# Minibinder side chains against a bleomycin resistance protein

The target was the bleomycin resistance protein from Flavobacteriaceae.

Target sequence: MKEKIHLHQIHPVLPVWDVLDALDFYVNRLGFRIAFADDSKNPKYAGVIRDDVEIHLQWHDRKEWDFDIDRPMLRIVTQNIEGLYDEYAEKDVFHSHTLLRETAWGTKEFAFYDPFKNGLTFYRDISSI

Starting binder: MSEEERELEEAYRELEEAVEKLERGEPVNREAVEDLVARAREIVARVLQKSRSEPALQLVLDALEAMSKIREALQ

Predicted structure:
């Protein structure tokens, strides 16, 4: 009997030039926990998780940031967007244009970048329709 | 042993003790534990920005894990 084919999750992989600095950011600023790390002293690949959201962090050479290239942008869904905004407002992670706003396409959202210029947007749909 | 490494080792011992109490269901002083976490975060930040000695790096992941366990337990 063959097992049913089912995709369960996606784990986006974000490039970072320093996995320890990234772990510190995601754990202490964004409230994630470490799911795993590939080394105890100098990890090159690690995972962080908060609730149902797991993100992987992959070491990339710092020289990649000398170029203006597209970097990953994540859109993360949460229902209590106002509560999350208030939490992160206390963590010094917002840039000068970060604000909680309603969009023309029907979400309430805010966004900022991690220290490695990966984009993080958090949102909920406004309409229950 | 550097001052930063000593500070982190001491903070980690306190974090680990708090984790053990929380895992056993023992009462903790929430404010004191939150202050401990805040101090540990500052020490970790200094280690990552300044020293990065191998003994201190050994403790960084352990400290980050302990801090997240505490945060989850206090939710």
């Amino acid at each position: 009997m063959k097992e049913k084919i089912h995709l369960h999750q996606i784990h986006p992989v974000l490039p970072v030039w320093d996995v320890l600095d990234a772990l510190d950011f995601y754990v202490n600023r964004l409230g994630f926990r470490i799911a795993f790390a590939d080394d105890s002293k100098n990890p090159k690949y690690a995972g962080v998780i908060r609730d149902d959201v797991e993100i992987h962090l992959q070491w990339h050479d710092r020289k990649e940031w000398d170029f203006d290239i597209d970097r990953p942008m994540l859109r993360i869904v949460t229902q209590n967007i106002e509560g999350l905004y208030d939490e992160y407002a206390e963590k010094d992670v917002f840039h000068s244009h970060t604000l909680l706003r309603e969009t023309a396409w029907g979400t309430k959202e805010f966004a900022f970048y991690d220290p490695f210029k990966n984009g993080l947007t958090f949102y909920r749909d406004i309409s229950s329709i | 042993m550097s001052e930063e490494e000593r500070e982190l080792e001491e903070a980690y011992r306190e974090l680990e003790e708090a984790v053990e109490k929380l895992e056993r269901g023992e009462p903790v002083n929430r404010e004191a534990v939150e202050d401990l976490v805040a101090r540990a975060r500052e020490i970790v930040a200094r280690v990552l920005q300044k020293s990065r000695s191998e003994p201190a790096l050994q403790l960084v992941l352990d400290a980050l894990e302990a801090m997240s366990k505490i945060r989850e337990a206090l939710q």

All structures were computed, and every change in binding reflects how a prediction rated a variant's interface, not a measurement.

## The face of helix 3

Step 1, p.Gln58Glu + p.Val60Ile, produced a much better predicted binder. On the binder's helix 3, Gln58 had rested against the target's Lys41, and Glu58 added a salt bridge to that contact. Ile60, like the valine before it, only grazed the target's Leu20. Complementary charge was the more obvious explanation, although neither mutation was tested alone. This variant became the parent sequence.

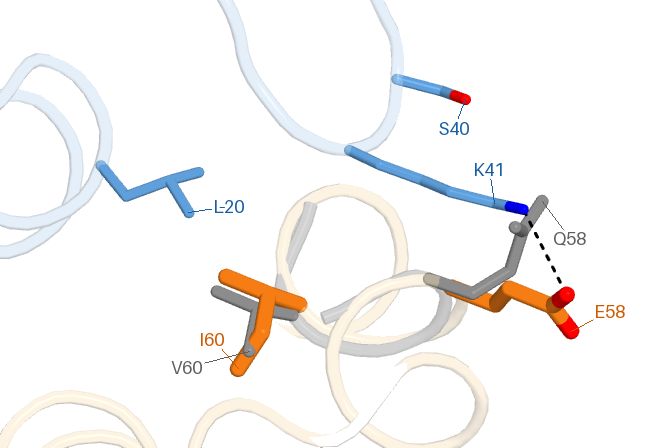
The p.Gln58Glu + p.Val60Ile mutations near target Leu20, Ser40 and Lys41, with old side chains gray, new ones orange and target residues blue. In every panel, a dashed line is a polar contact in that particular model; a bond that most other predictions lack is treated as absent in the text.

Step 2, p.Leu61Ala + p.Leu64Glu, brought a large predicted loss. Binder Leu61 had touched the target's Ile34 and Ser40, while Leu64 lay against its Leu23, Asp24, Val27 and Ile34. The variant could not be placed reliably. Shrinking one leucine and putting a charge on the other probably undermined this largely nonpolar contact.

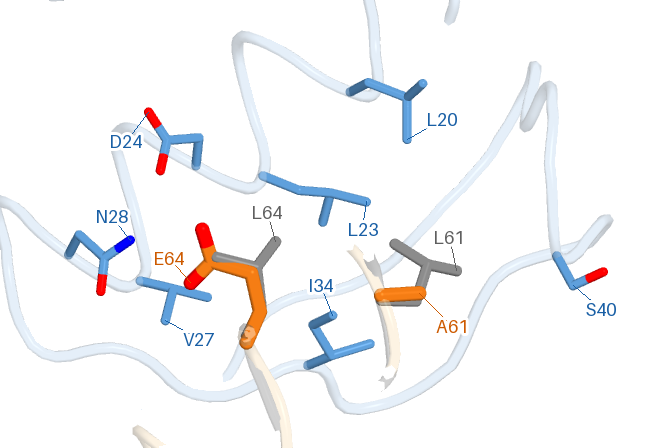
The p.Leu61Ala + p.Leu64Glu variant, overlaid on the parent's pose, with target Leu20, Leu23, Val27 and Ile34.

Step 3, p.Glu54Asn + p.Leu64Met, was expected to hurt severely, and no dependable binding arrangement emerged. Asparagine removed the charge with which binder Glu54 had paired with the target's Lys41. Methionine kept position 64 hydrophobic but traded a branched side chain for a longer, more flexible one. Either could have been responsible.

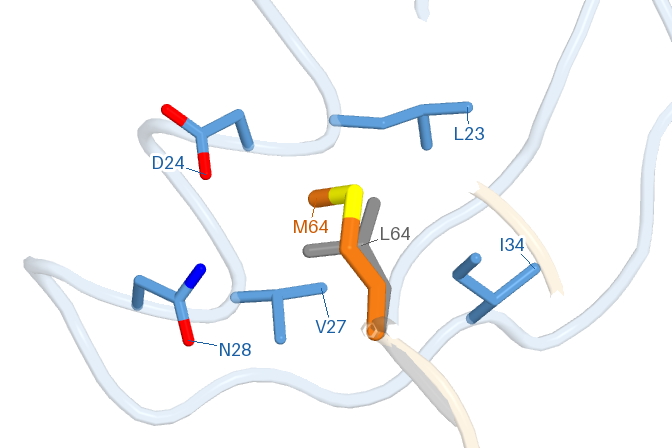
The p.Leu64Met mutation, overlaid on the parent's pose, with target Leu23, Asp24, Val27, Asn28 and Ile34.

## Helix 2, the loop and the ends of helix 3

In step 4, p.Leu48Tyr + p.Glu54Leu was predicted to be highly damaging. Leu48, on the binder's helix 2, had sat against the target's helical Leu20 and Asp24. The variant's position was uncertain, but an aromatic ring may have been too bulky there, and Leu54 could offer no charge to the target's Lys41.

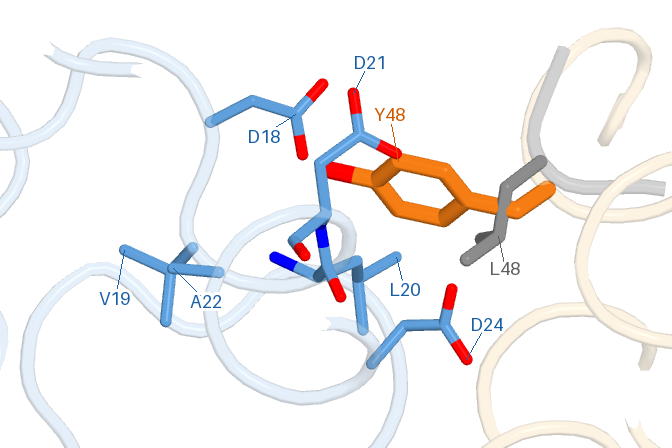
The p.Leu48Tyr mutation, overlaid on the parent's pose, with target Asp18, Leu20, Asp21 and Asp24.

Step 5, p.Leu57Thr + p.Ser68Ala, was predicted to be advantageous. Binder Leu57 had touched the target's Lys41, and the smaller Thr57 reached Leu20 as well. Ala68 stayed against the target's Arg33 but gave up serine's hydrogen bond to the Phe32 backbone. Binder Ile60 settled onto the target's Leu20, and Glu58 gained a hydrogen bond to its Ser40, while neither Glu54 nor Glu58 retained a salt bridge to Lys41. Smaller side chains may have let helix 3 seat better. Both mutations joined the parent sequence.

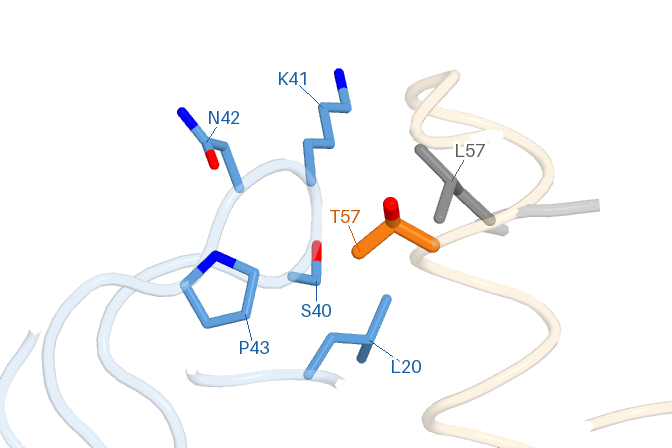
The p.Leu57Thr mutation with target Leu20, Ser40, Lys41, Asn42 and Pro43.

Step 6, p.Arg41Lys + p.Arg71Glu, gave a poorer predicted binder. On helix 2, the new lysine kept arginine's contact with the target's Asn28 but lay near the like charge of its Lys91. Binder Arg71 had hydrogen-bonded to the target backbone at Val27, Gly31 and Phe32, whereas Glu71 made no lasting contact. The salt bridge from binder Glu72 to target Arg33 also disappeared. Glutamate cannot donate hydrogen bonds to backbone carbonyls as arginine can, which plausibly contributed.

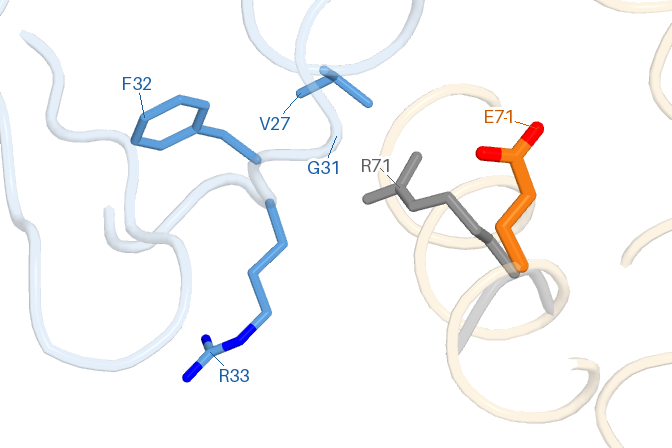
The p.Arg71Glu mutation with target Val27, Gly31, Phe32 and Arg33.

Step 7, p.Leu48Met + p.Ile60Val, led to a predicted loss. Binder Met48 kept leucine's contacts with the target's Leu20 and Asp24 and also reached Asp21, while Val60 still touched Leu20. The contacts did not explain the decline.

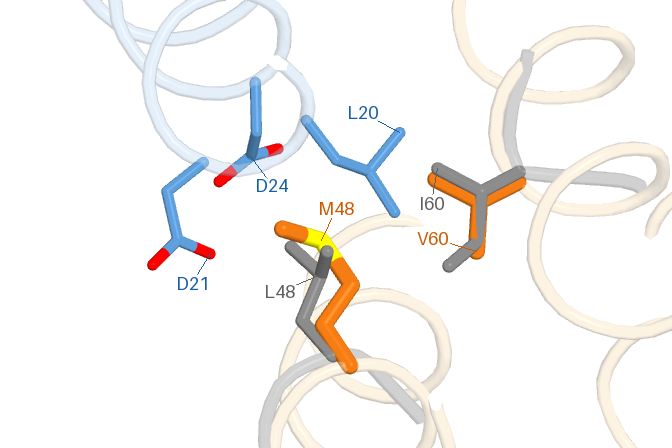
The p.Leu48Met + p.Ile60Val mutations with target Leu20, Asp21 and Asp24.

Step 8, p.Arg52Pro + p.Glu72Tyr, was expected to hurt badly. Arg52, in the binder's loop, had formed salt bridges with the target's Asp18 and Asp21, and Glu72 had paired with its Arg33. Neither replacement carried a charge, and proline also restricts the backbone. Losing ionic pairing at opposite ends of the interface may explain why the variant found no convincing fit.

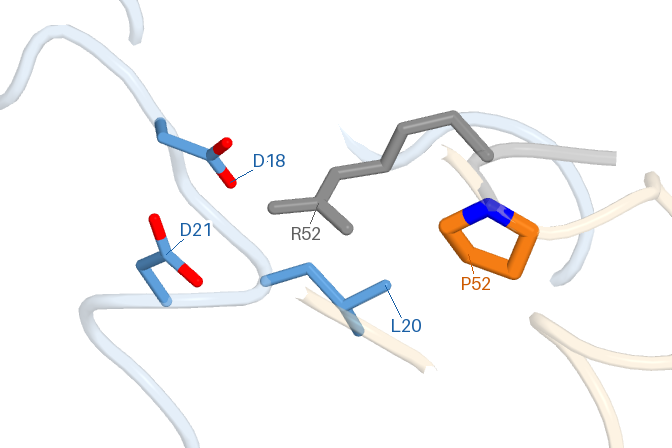
The p.Arg52Pro mutation, overlaid on the parent's pose, with target Asp18, Leu20 and Asp21.

## Around the target's Leu20 and Val27

A much poorer predicted binder came from step 9, p.Leu64Trp + p.Glu65Val. Binder Trp64 reached the target's Leu20 but lost Val27, and Val65 only brushed the Ile34 that glutamate had rested on. Binder Ala68 also left the target's Arg33, and Arg71 lost its hydrogen bond to the Val27 backbone. The large indole ring may have nudged helix 3 out of place.

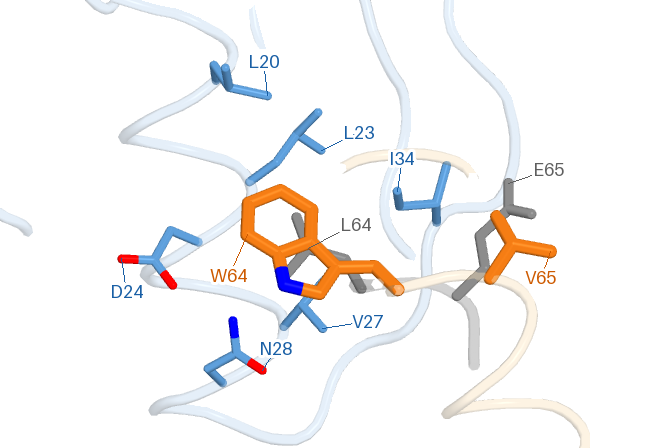
The p.Leu64Trp + p.Glu65Val mutations with target Leu20, Leu23, Val27 and Ile34.

Step 10, p.Thr57Ala + p.Glu58Gln, caused a steep predicted loss and left the binder's placement unresolved. Alanine offered less surface than Thr57 had presented to the target's Leu20 and Lys41. Glutamine could in principle still hydrogen-bond to the target's Ser40, but lacked a negative charge beside Lys41. Together with step 1, this suggested a preference for glutamate at 58, without isolating it.

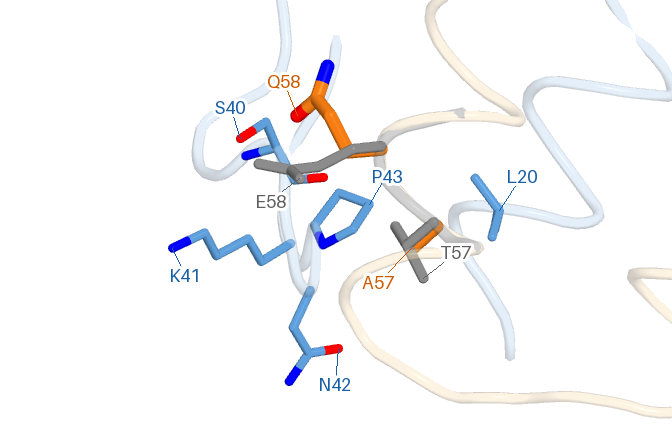
The p.Thr57Ala + p.Glu58Gln variant, overlaid on the parent's pose, with target Leu20, Ser40 and Lys41.

Step 11, p.Leu48Asn + p.Leu64Ile, was predicted to be very damaging. Binder Asn48 formed a hydrogen bond to the target's Asp21 but abandoned Leu20 and Asp24. Ile64 kept the target's Asp24 and Val27 while losing Leu23 and Ile34. Isoleucine branches closer to the backbone than leucine, which may have limited its reach, and the new polar bond apparently did not repay the lost packing.

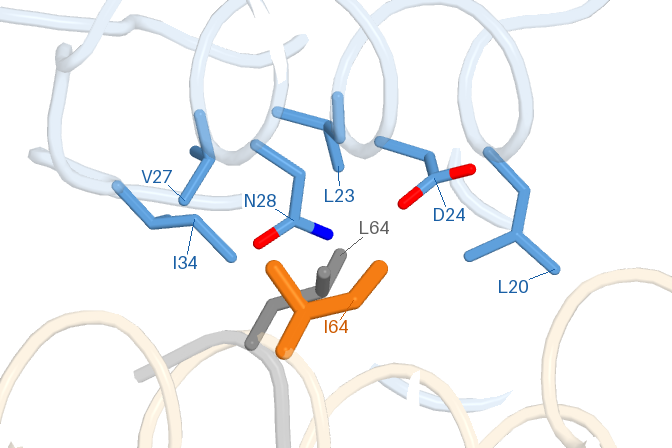
The p.Leu64Ile mutation with target Leu20, Leu23, Asp24, Val27, Asn28 and Ile34.

With p.Leu48Glu + p.Glu72Ser, step 12 yielded a far poorer predicted binder whose orientation was unclear. Glutamate replaced a nonpolar contact with a negative charge near the target's Asp21 and Asp24, where repulsion was likely. Binder Ser72 could not sustain the salt bridge to the target's Arg33.

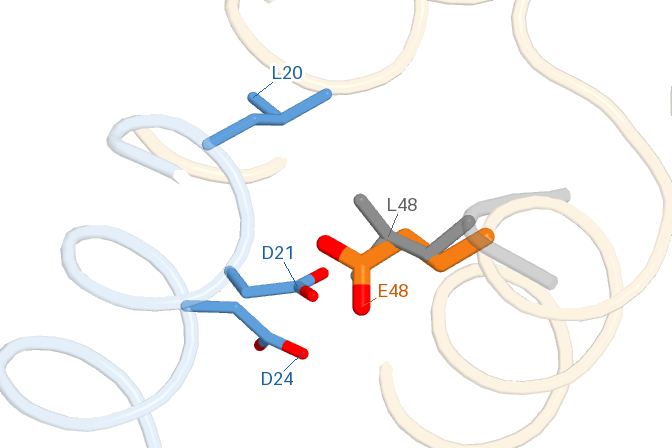
The p.Leu48Glu mutation with target Leu20, Asp21 and Asp24.

Step 13, p.Leu48Lys + p.Arg71Tyr, was expected to hurt greatly, and produced no trustworthy complex. A lysine at binder position 48 might complement the target's aspartates, but would probably cover its Leu20 less well. Tyrosine's hydroxyl was unlikely to reproduce Arg71's hydrogen bonds to the target backbone. The two effects could not be separated.

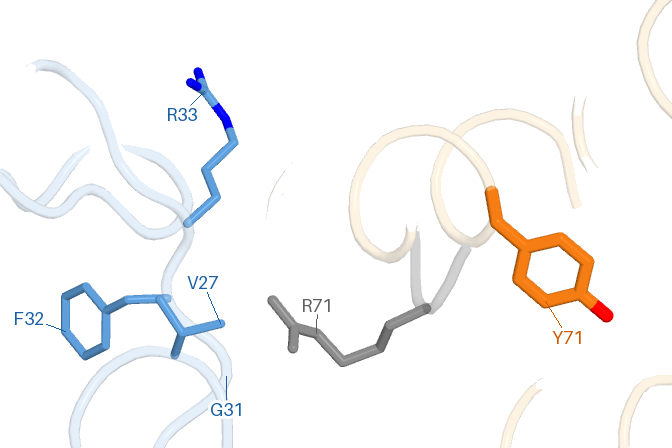
The p.Arg71Tyr mutation, overlaid on the parent's pose, with target Val27, Gly31, Phe32 and Arg33.

## Helix 3 from the target's Lys41 to Arg33

For step 14, p.Leu61Tyr + p.Met67Ser, the predicted loss was large, with no well-defined pose. Binder Leu61 had by now been lying against the target's Leu20 and Ser40, a space that tyrosine may have overfilled. Met67 had only skimmed the target's Asn28, though serine there could have weakened the binder's own helix.

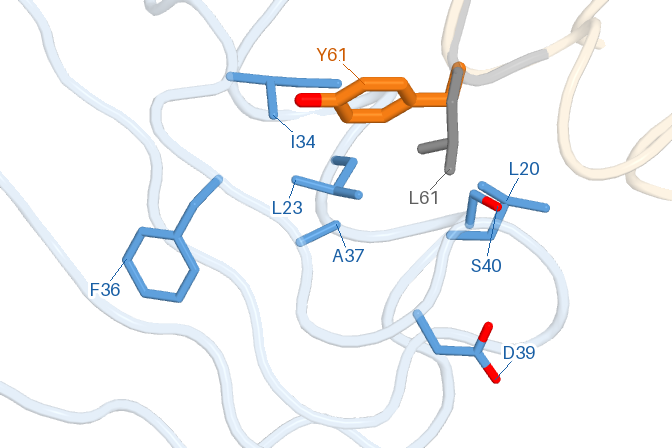
The p.Leu61Tyr mutation, overlaid on the parent's pose, with target Leu20, Leu23, Ile34 and Ser40.

Step 15, p.Leu61Phe + p.Arg71Trp, was predicted to be strongly damaging. Binder Phe61 kept the target's Ser40 and reached Leu23, Ile34 and Ala37, but left Leu20. Trp71 lay against the target's Gly31 and Arg50 without arginine's backbone hydrogen bonds. Meanwhile, binder Glu58 lost the target's Ser40, and Leu64 lost its Val27. The rings seemed to win new contacts at the expense of more useful ones.

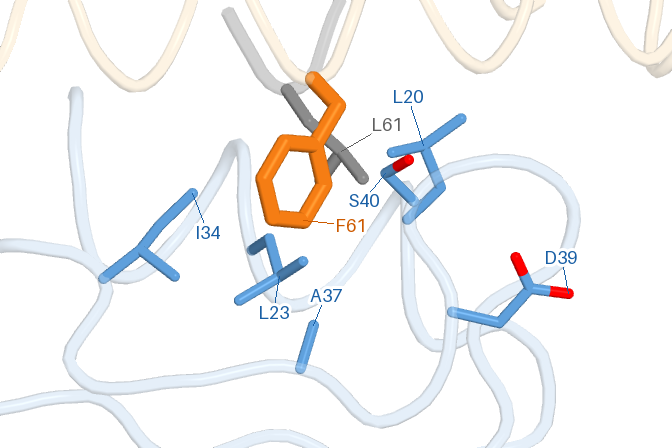
The p.Leu61Phe mutation with target Leu20, Leu23, Ile34, Ala37, Asp39 and Ser40.

Step 16, p.Glu54Leu + p.Glu72Asp, gave a much poorer predicted binder that could not be positioned with confidence. Binder Glu54 had still touched the target's Lys41, so its charge may have mattered even without a salt bridge. Asp72 preserved the negative charge but was perhaps too short to reach the target's Arg33.

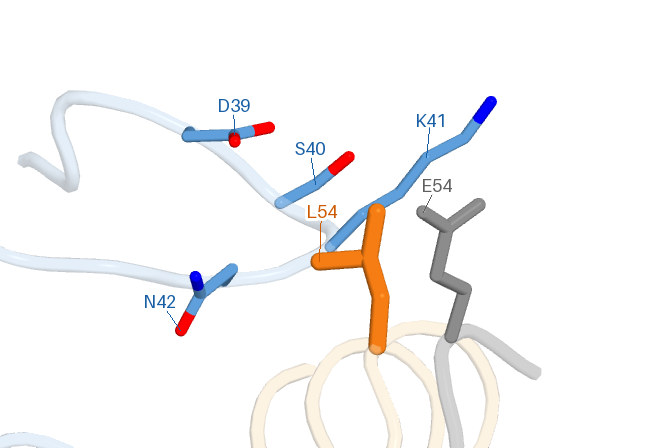
The p.Glu54Leu mutation, overlaid on the parent's pose, with target Asp39, Ser40, Lys41 and Asn42.

Step 17, p.Thr57Asn + p.Leu64Arg, incurred a heavy predicted loss, and its binding geometry remained uncertain. Asparagine lacked threonine's methyl group for packing near the target's Leu20. Arginine put a long, charged side chain where leucine had fitted against the target's Leu23, Val27 and Ile34, probably a poor match despite the nearby Asp24.

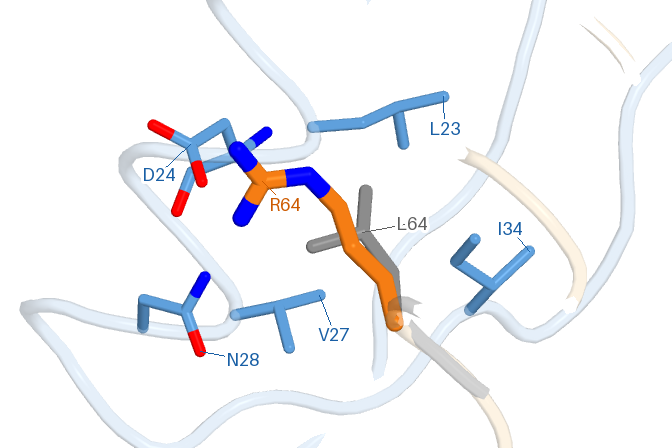
The p.Leu64Arg mutation, overlaid on the parent's pose, with target Leu23, Asp24, Val27, Asn28 and Ile34.

## The whole interface

The best design came from step 5 and carried p.Leu57Thr + p.Gln58Glu + p.Val60Ile + p.Ser68Ala. It was a far better predicted binder than the starting sequence, with a confidently modelled interface.

Final binder: MSEEERELEEAYRELEEAVEKLERGEPVNREAVEDLVARAREIVARVLQKSRSEPATELILDALEAMAKIREALQ

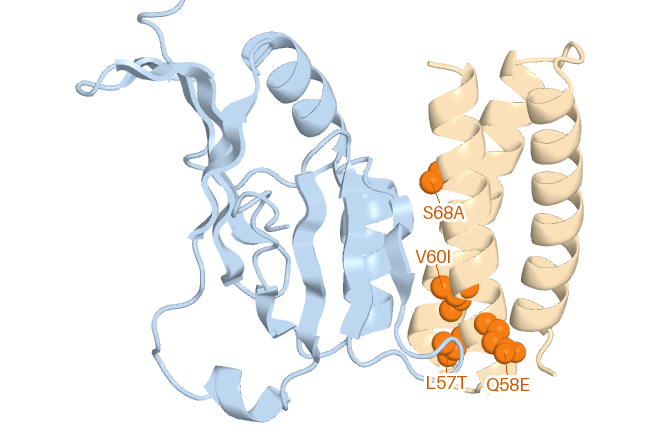
The final complex, with the target pale blue, the binder pale orange and side chains differing from the start shown as orange spheres.

Because mutations always came in pairs, the preferences at individual positions remained inferences. At the center, the predictions favored leucine at binder positions 48, 61 and 64, covering the target's Leu20, Leu23, Asp24, Val27 and Ile34. Thr57 and Ile60 completed the packing around the target's Leu20, and a small Ala68 lay against its Arg33.

Around that center, the predictions favored long polar side chains matched to their partners: binder Arg52 for the target's Asp18 and Asp21, Glu54 and Glu58 for its Ser40–Lys41 loop, Glu72 for its Arg33, and Arg71 for its backbone at Val27, Gly31 and Phe32.

The changes to avoid were aromatic or charged replacements for the central leucines and removal of the surrounding charges. Even conservative swaps, such as leucine to methionine or isoleucine and glutamate to aspartate, appeared only in poorer predicted binders, suggesting that this target needed the right side-chain shape and length as well as the right chemistry.